Designing a nanobody against ThiS

The target is the thiamine biosynthesis protein ThiS from Thermoprotei, possibly just one domain of it. Every structure and binding outcome here comes from computer prediction, and none has been measured in an experiment.

Target sequence: MVKVIILPNGDEVSIKFSRPVRLINVLKELGFNPEGVVALRGDELITEDDVVSDDDLLKLIKVRSFG

Starting nanobody: QVQLQESGGGLVMTGGSLRLSCAVSGRTSSVDRLAWFRQAPGKEREFVSGMVVVSGATYSADSVKDRFTISRDKTKNTVYLQMNSLKPEDTAVYYCAAATTYTLNGYDDEKAYDYWGQGTQVTVSS

Folding the sequences together gives this model.
């Protein structure tokens, strides 16, 4: 399972998958817009095309556009 | 650990509307996904509409997406299915379902849901 921490509110969810998947698929299943979040795998910034494995810890940081 | 109880089913005329309710109790904070499925006599159970709890995003089967709306009242731990423009082919037992784990590409797969209500009958007459 992959543990996902949603910031700033601190919600914690787990995702079950049998094979590594791209971050974009994780975001789709959780219902988040890729342009509205910044993703960290551990301490590493990753993008929607990066692969997520079942031992990873993801932090999704909701971001606000500057307007 | 999660209990689901549907209500609001009944007999309704073609073109009518009906709102189903699903009371969610038990470990409600562990629920990640909520959905409605239905099963007509002699057919397999099929996905109707669902919600991803962490984001509030919703998904619906193509056959109902313009007529049915899933919603949630967090304060009452209740999920609703608003059904408008009902047709005889909507006649089925409607089930509320909950998942406590996200499964990729599982939002419309009944095997991804761990907890089920007993169902409520909806009959649409011509």
């Amino acid at each position: 399972m992959v543990k996902v921490i949603i910031l700033p509110n601190g919600d914690e969810v787990s995702i079950k998958f049998s094979r590594p998947v791209r971050l974009i698929n994780v975001l789709k299943e959780l219902g988040f817009n890729p342009e509205g979040v910044v993703a960290l795998r551990g301490d590493e910034l990753i993008t929607e095309d990066d692969v997520v494995s079942d031992d990873d810890l993801l932090k999704l940081i909701k971001v606000r556009s500057f307007g | 650990q999660v209990q689901l109880q549907e209500s609001g089913g009944g007999l309704v005329m073609t073109g009518g509307s009906l709102r189903l309710s699903c009371a969610v109790s038990g470990r409600t904070s562990s629920v990640d996904r909520l959905a409605w499925f239905r099963q007509a006599p002699g057919k397999e159970r099929e996905f109707v509409s669902g919600m991803v709890v962490v984001s509030g995003a919703t998904y619906s089967a193509d056959s109902v997406k313009d007529r049915f709306t899933i919603s949630r009242d967090k304060t009452k731990n209740t999920v609703y299915l608003q059904m408008n423009s009902l047709k005889p082919e909507d006649t089925a037992v409607y089930y509320c379902a909950a998942a406590t784990t996200y499964t990729l590409n599982g939002y419309d797969d009944e095997k991804a849901y761990d907890y089920w209500g007993q169902g409520t009958q909806v009959t649409v007459s011509s």

Residues are numbered sequentially along each chain, without an antibody numbering scheme.

The starting design meets the target with all three of its binding loops, the CDRs. In CDR1, R33 forms a salt bridge with E29 of a target helix. In CDR2, V52, V54, S55 and A57 cover a patch formed by target V13, L30, G31 and F32, while S55 and Y59 hydrogen-bond to the target backbone at L30 and K28, respectively.

In CDR3, Y102 lies against target V13, I15 and L30 and pairs its backbone with that of target K16. Binder L104 rests on target F17, V21, N25 and E29, and the backbone of binder N105 bonds to that same glutamate.

Every mutation below is in the nanobody. Each mutant is built on the running best, initially the starting design, and compared with it.

1. Could you tell me whether S55Y, in CDR2, improves affinity for the target? Result: No, predicted affinity drops. The serine hydrogen-bonds to the backbone of target L30 and sits against G31 and F32. With tyrosine, the model cannot place the nanobody reliably. A large ring may not fit where a small hydroxyl group reaches the target backbone.

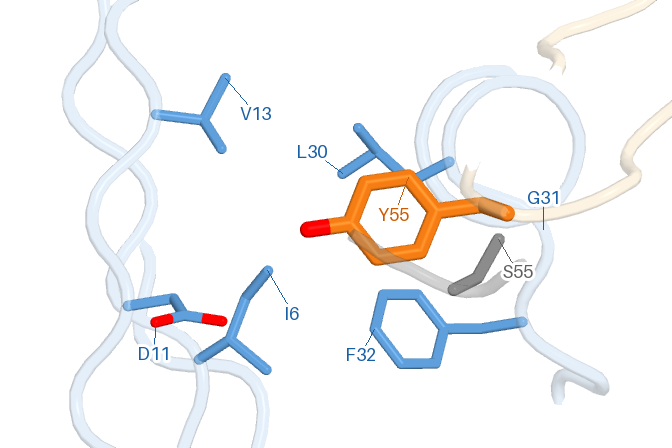
S55Y near target L30, G31 and F32, with the old side chain gray, the new one orange and target residues blue. Dashes in these pictures mark polar contacts in a single prediction; the text goes by what most predictions agree on, which may be fewer bonds.

2. How do D32A in CDR1 and T101I and L104Y in CDR3 change affinity? Result: They probably raise it, and this mutant becomes the running best. Binder D32 has no stable contact, whereas alanine grazes target V13. Isoleucine at 101 turns a glancing touch on target M1 into nonpolar packing. Y104 keeps the leucine's partners and adds a backbone hydrogen bond with target K16, while binder Y59 and Y102 gain bonds to target E29. Better packing may help, but the credit cannot be divided.

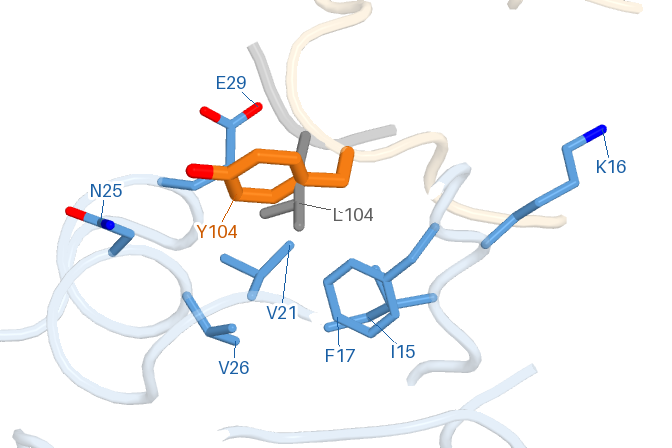
L104Y among target K16, F17, V21, N25 and E29.

3. Would you keep or drop the mutant with Y59R in CDR2 and N105K in CDR3? Result: Keep it; predicted binding improves, making it the running best. Y59 bonds to the backbone of target K28 and E29. Arginine retains the E29 bond and adds a salt bridge to its acidic side chain, while K105 makes the same backbone bond as the asparagine. The charge pairing is a plausible cause, though both mutations arrive together.

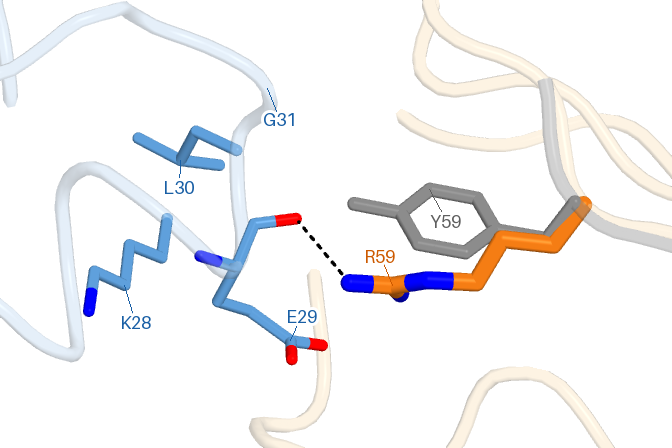
Y59R beside target K28 and E29.

4. Does combining R59K with Y104D weaken binding? Result: Yes, the prediction is far weaker. Lysine keeps the positive charge but loses the arginine's hold on target E29. D104 still meets target K16 and F17 and finds hydrogen bonds to S18, but abandons V21, N25 and E29. Binder Y102 also lets go of E29. A short, charged side chain is probably poor cover for this partly hydrophobic surface, although R59K may share the blame.

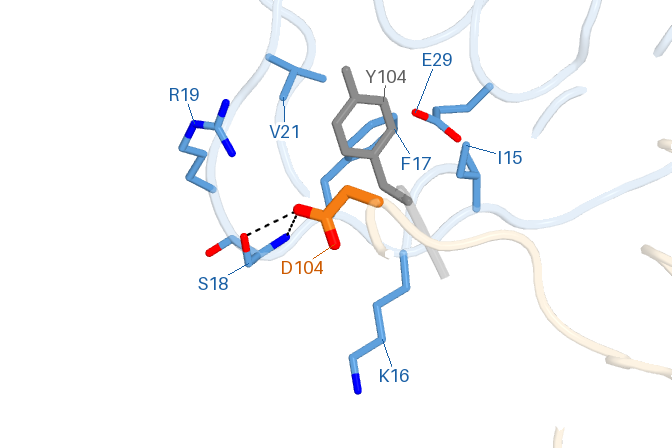
Y104D with target K16, F17, S18, V21 and E29.

5. Do S55N, I101M and K105R together improve affinity? Result: No, predicted affinity falls sharply. In the running best, S55 bonds to target L30, I101 packs against target M1 and K105 bonds to target E29. The substitutions look conservative, yet the mutant has no dependable binding position, so its contacts cannot identify a culprit.

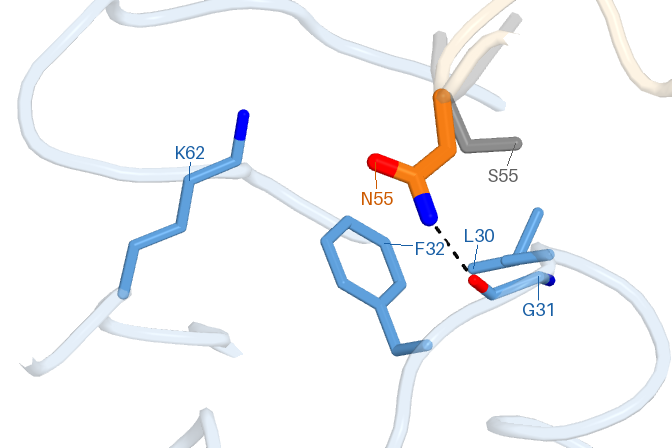
S55N near target L30, G31, F32 and K62.

6. How does R59Y, which restores the original tyrosine, change affinity? Result: It probably lowers it. The hydrogen bond to the backbone of target E29 survives, but neutral tyrosine cannot form the salt bridge. This isolated change supports arginine over tyrosine in this design, presumably because of its charge.

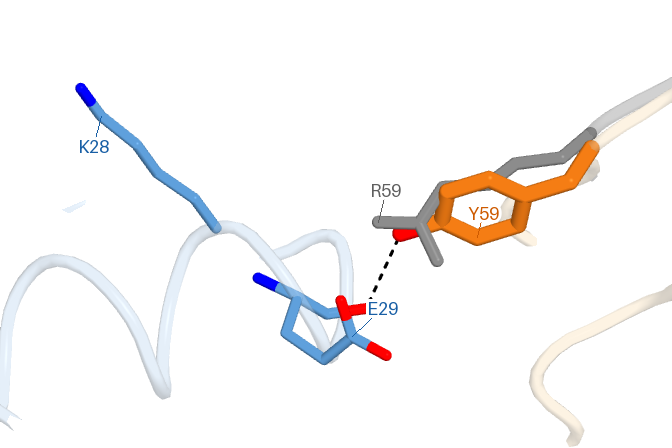
R59Y next to target K28 and E29.

7. Would you keep or drop A57P, in CDR2? Result: Drop it; predicted binding suffers badly. Alanine only brushes target L30 and G31, and proline packs against G31. However, binder V52 leaves target L30, V54 trades target F32 for D11, and R59 loses its backbone bond to target E29. Proline restricts the backbone and may distort the loop, so one closer contact comes at its neighbors' expense.

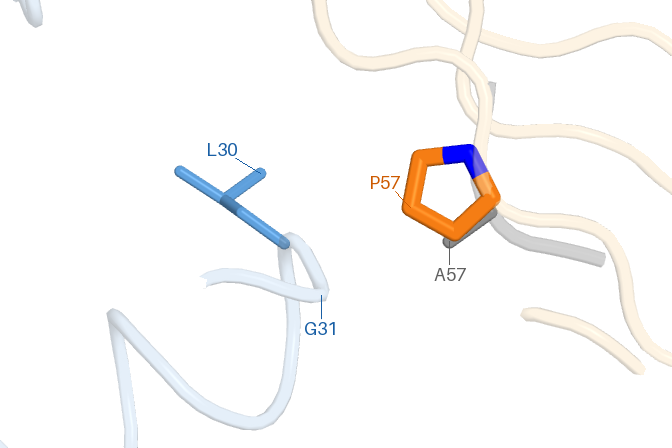
A57P beside target L30 and G31.

8. Does the CDR3 combination I101Y, T103D and Y104V weaken binding? Result: Yes, the computed loss is large. The original residues pack on target M1, skim K16 and E29, and cover the patch around F17, respectively. No reliable complex emerges for the mutant. Valine may be too short for that patch, or aspartate repelled by target E29, but neither idea is tested alone.

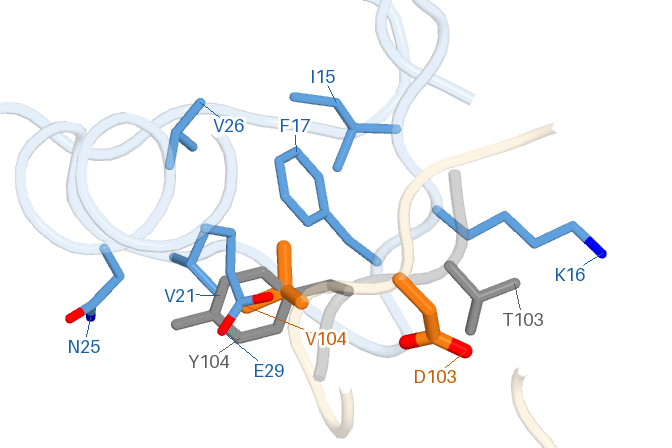
Y104V and T103D near target K16, F17, V21 and E29.

9. Can you tell whether V52I, in CDR2, improves affinity? Result: No, modelled affinity drops. Both valine and isoleucine pack against target L30, so the contacts do not explain the loss. There may simply be little room for an extra carbon.

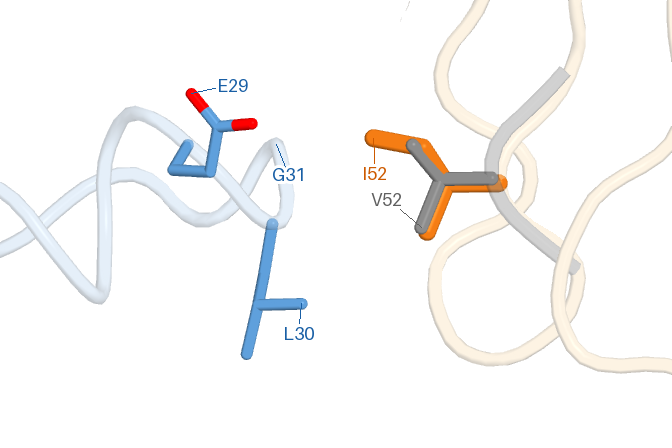
V52I with target E29, L30 and G31.

10. How do S55T, I101R and Y104R change affinity? Result: They probably lower it greatly. The running best uses these positions to engage target L30, M1 and the F17 patch, and the mutant cannot be positioned with any certainty. Charged arginines may suit those nonpolar partners poorly, and threonine may crowd the serine's site.

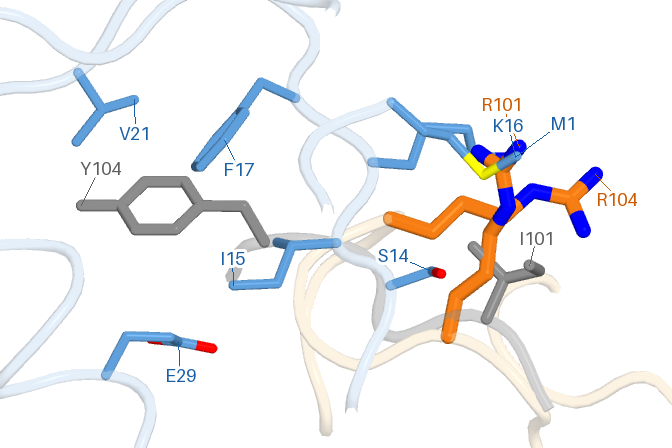
Y104R and I101R, with the mutant laid onto the earlier design's pose, near target M1, K16, F17 and E29.

11. Would you keep or drop the mutant with I101Y and K105S? Result: Drop it; binding is expected to suffer heavily. I101 rests on target M1, and K105 bonds to target E29 through its backbone, which serine could in principle also do. Yet the model settles on no trustworthy arrangement. I101Y also appears in mutant 8, which makes the bulky ring a suspect without proving it responsible.

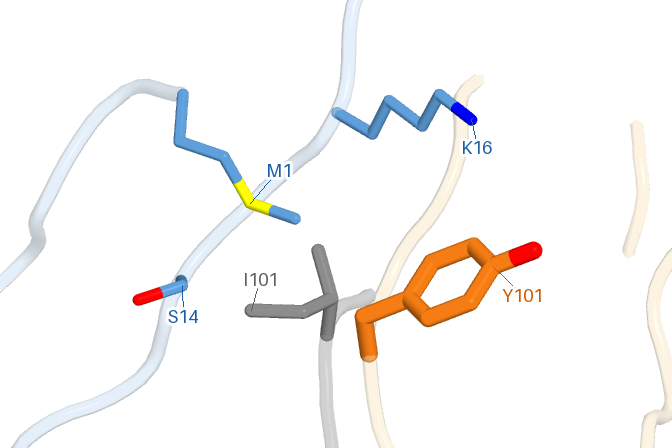
I101Y near target M1, S14 and K16.

12. Does pairing R59L with Y102Q, in CDR3, weaken binding? Result: No, predicted binding looks about the same, and the running best stands. Leucine gives up the arginine's bonds to target E29. Glutamine loses the tyrosine's packing on target I15, E29 and L30, but retains backbone pairing with S14 and K16 and a bond to the E29 backbone. Either the lost contacts matter little in this setting or the mutations offset each other.

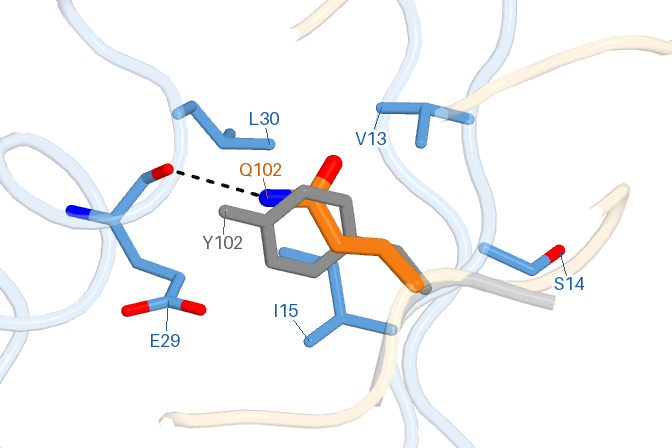
Y102Q among target S14, I15, E29 and L30.

13. Do Y102R and G106L, both in CDR3, improve affinity? Result: No, predicted affinity drops steeply. Y102 spans the target's strand and helix, while G106 only grazes target E29, and the mutant yields no credible complex. Arginine might bury a charge near target I15, or leucine might remove a flexibility that glycine gives the loop.

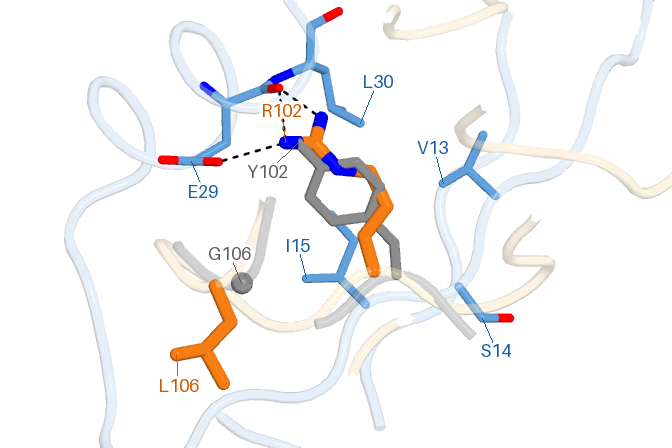
Y102R and G106L near target I15, E29 and L30.

14. How does Y102I change affinity? Result: It probably raises it a great deal, and this becomes the running best. Isoleucine gives up the tyrosine's contacts with target E29 and L30, packs on V13 and I15, and keeps the backbone pairing with S14 and K16. Binder I101 and T103 now pack against target K16, and S55 against target G31, though R59 loses its hold on target E29. Isoleucine is hydrophobic and favors strand geometry, so it may seat CDR3 more snugly along the target strand.

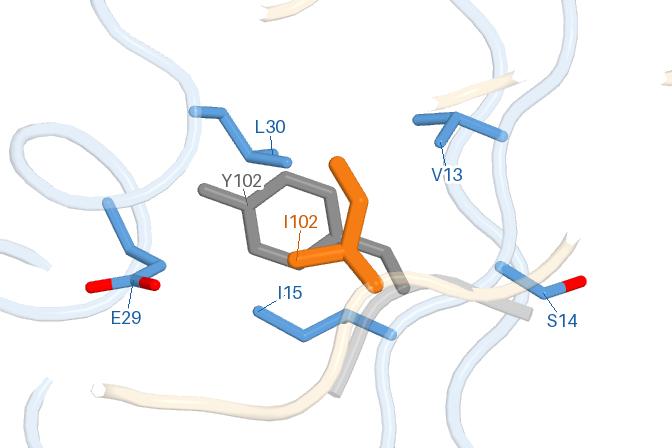
Y102I alongside target V13, S14 and I15.

15. Would you keep or drop the mutant with V54L and R59N in CDR2 and I101D in CDR3? Result: Drop it; modelled binding is far worse. V54 packs against target V13 and F32, R59 has no stable partner, and I101 now lies along target M1, S14, I15 and K16. The mutant's placement is too uncertain to read. Aspartate may spoil the packing at 101, though leucine could also fit badly at 54.

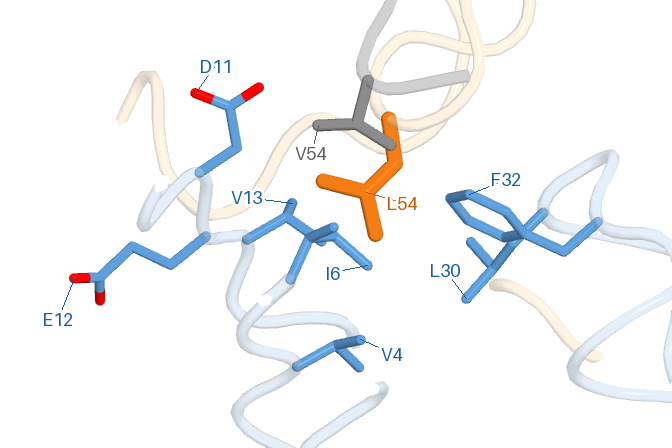
V54L near target I6, V13, L30 and F32.

16. Does R33G, in CDR1, weaken binding? Result: No, predicted binding is essentially unaffected, so the running best stays. Glycine removes the salt bridge to target E29, and binder I102 slips off target V13. Meanwhile, binder R59 regains its bond to the E29 backbone and V54 reaches target I6 and D11. The salt bridge seems dispensable here, perhaps because these contacts compensate.

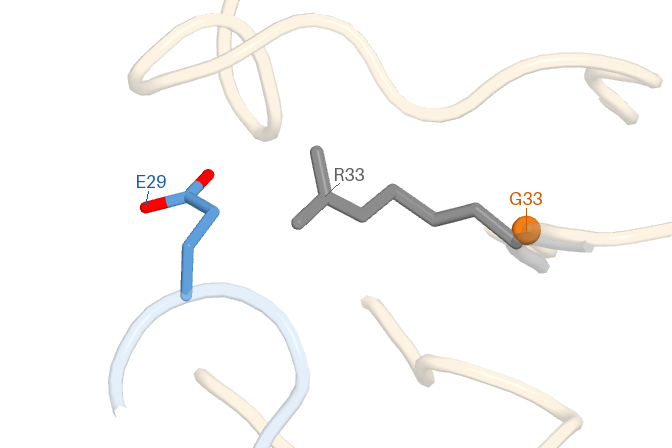
R33G beside target E29.

17. Would you say that S55D, Y104M and K105Y improve affinity? Result: No, computed affinity falls a long way. D55 forms a salt bridge with target K62 but loses the serine's bond to L30. M104 still touches target F17 and E29, but loses V21, N25 and the backbone bond with K16. Y105 makes no stable contact. The new charge pair apparently cannot repay these scattered losses.

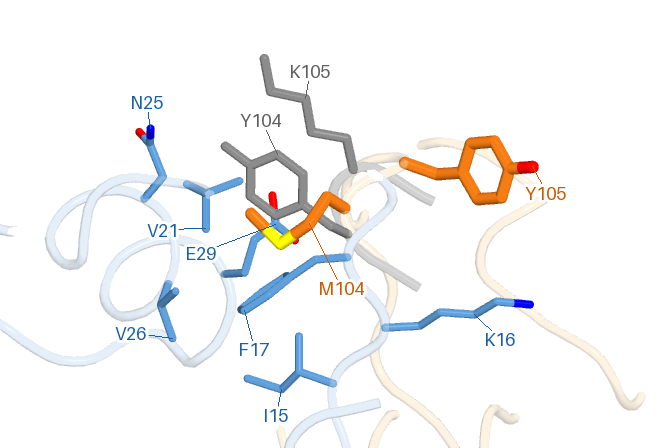
Y104M and K105Y with target K16, F17, V21, N25 and E29.

18. How do R33S, A57L and Y104L change affinity? Result: They probably leave it about unchanged, and the running best is retained. S33 loses the salt bridge with target E29, while binder R59 forms one. L57 touches target G31 as alanine does. L104 preserves the tyrosine's contacts and adds target I15, suggesting that this position needs nonpolar coverage more than an aromatic ring.

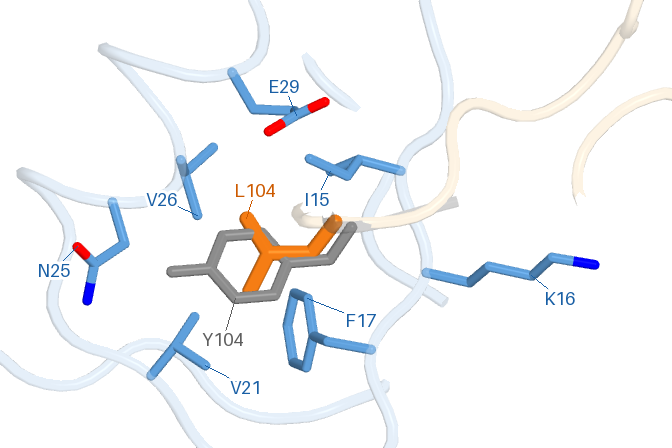
Y104L among target I15, K16, F17, V21, N25 and E29.

The overall best is mutant 14, which carries D32A, Y59R, T101I, Y102I, L104Y and N105K. It is predicted to bind far better than the starting design, with a confidently modelled interface.

Final nanobody: QVQLQESGGGLVMTGGSLRLSCAVSGRTSSVARLAWFRQAPGKEREFVSGMVVVSGATRSADSVKDRFTISRDKTKNTVYLQMNSLKPEDTAVYYCAAATIITYKGYDDEKAYDYWGQGTQVTVSS

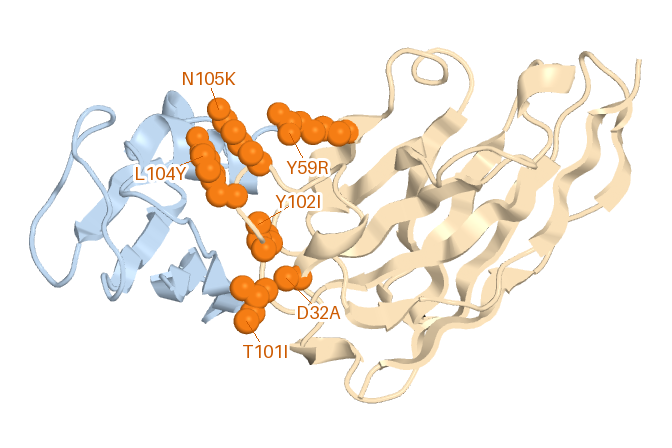
The whole final complex, with the target pale blue, the nanobody pale orange and side chains that differ from the start as orange spheres.

What does this target want from a binder? The predictions favor a CDR3 that pairs its backbone with target S14 and K16 and covers the nonpolar surface nearby. Isoleucine at binder position 102, against target V13 and I15, gives the clearest gain. Isoleucine also suits 101, beside target M1, and tyrosine or leucine suits 104, over target F17 and V21. Position 105 supplies a backbone bond to target E29.

In CDR2, the predictions favor compact side chains against target V13, L30, G31 and F32: valine at 52 and 54, and serine at 55 to reach the L30 backbone. Alanine works at 57, and leucine appears tolerated. Charge pairing with target E29 is more negotiable. Arginine at 59 beats tyrosine in an earlier design but has no stable contact in the final one, and R33 can be removed at little predicted cost.

The predictions argue against isoleucine at 52, tyrosine at 55 and proline at 57. Charged residues at 101, 102 and 104, and other replacements for S55, also deserve caution, although that evidence comes only from mutants with several changes.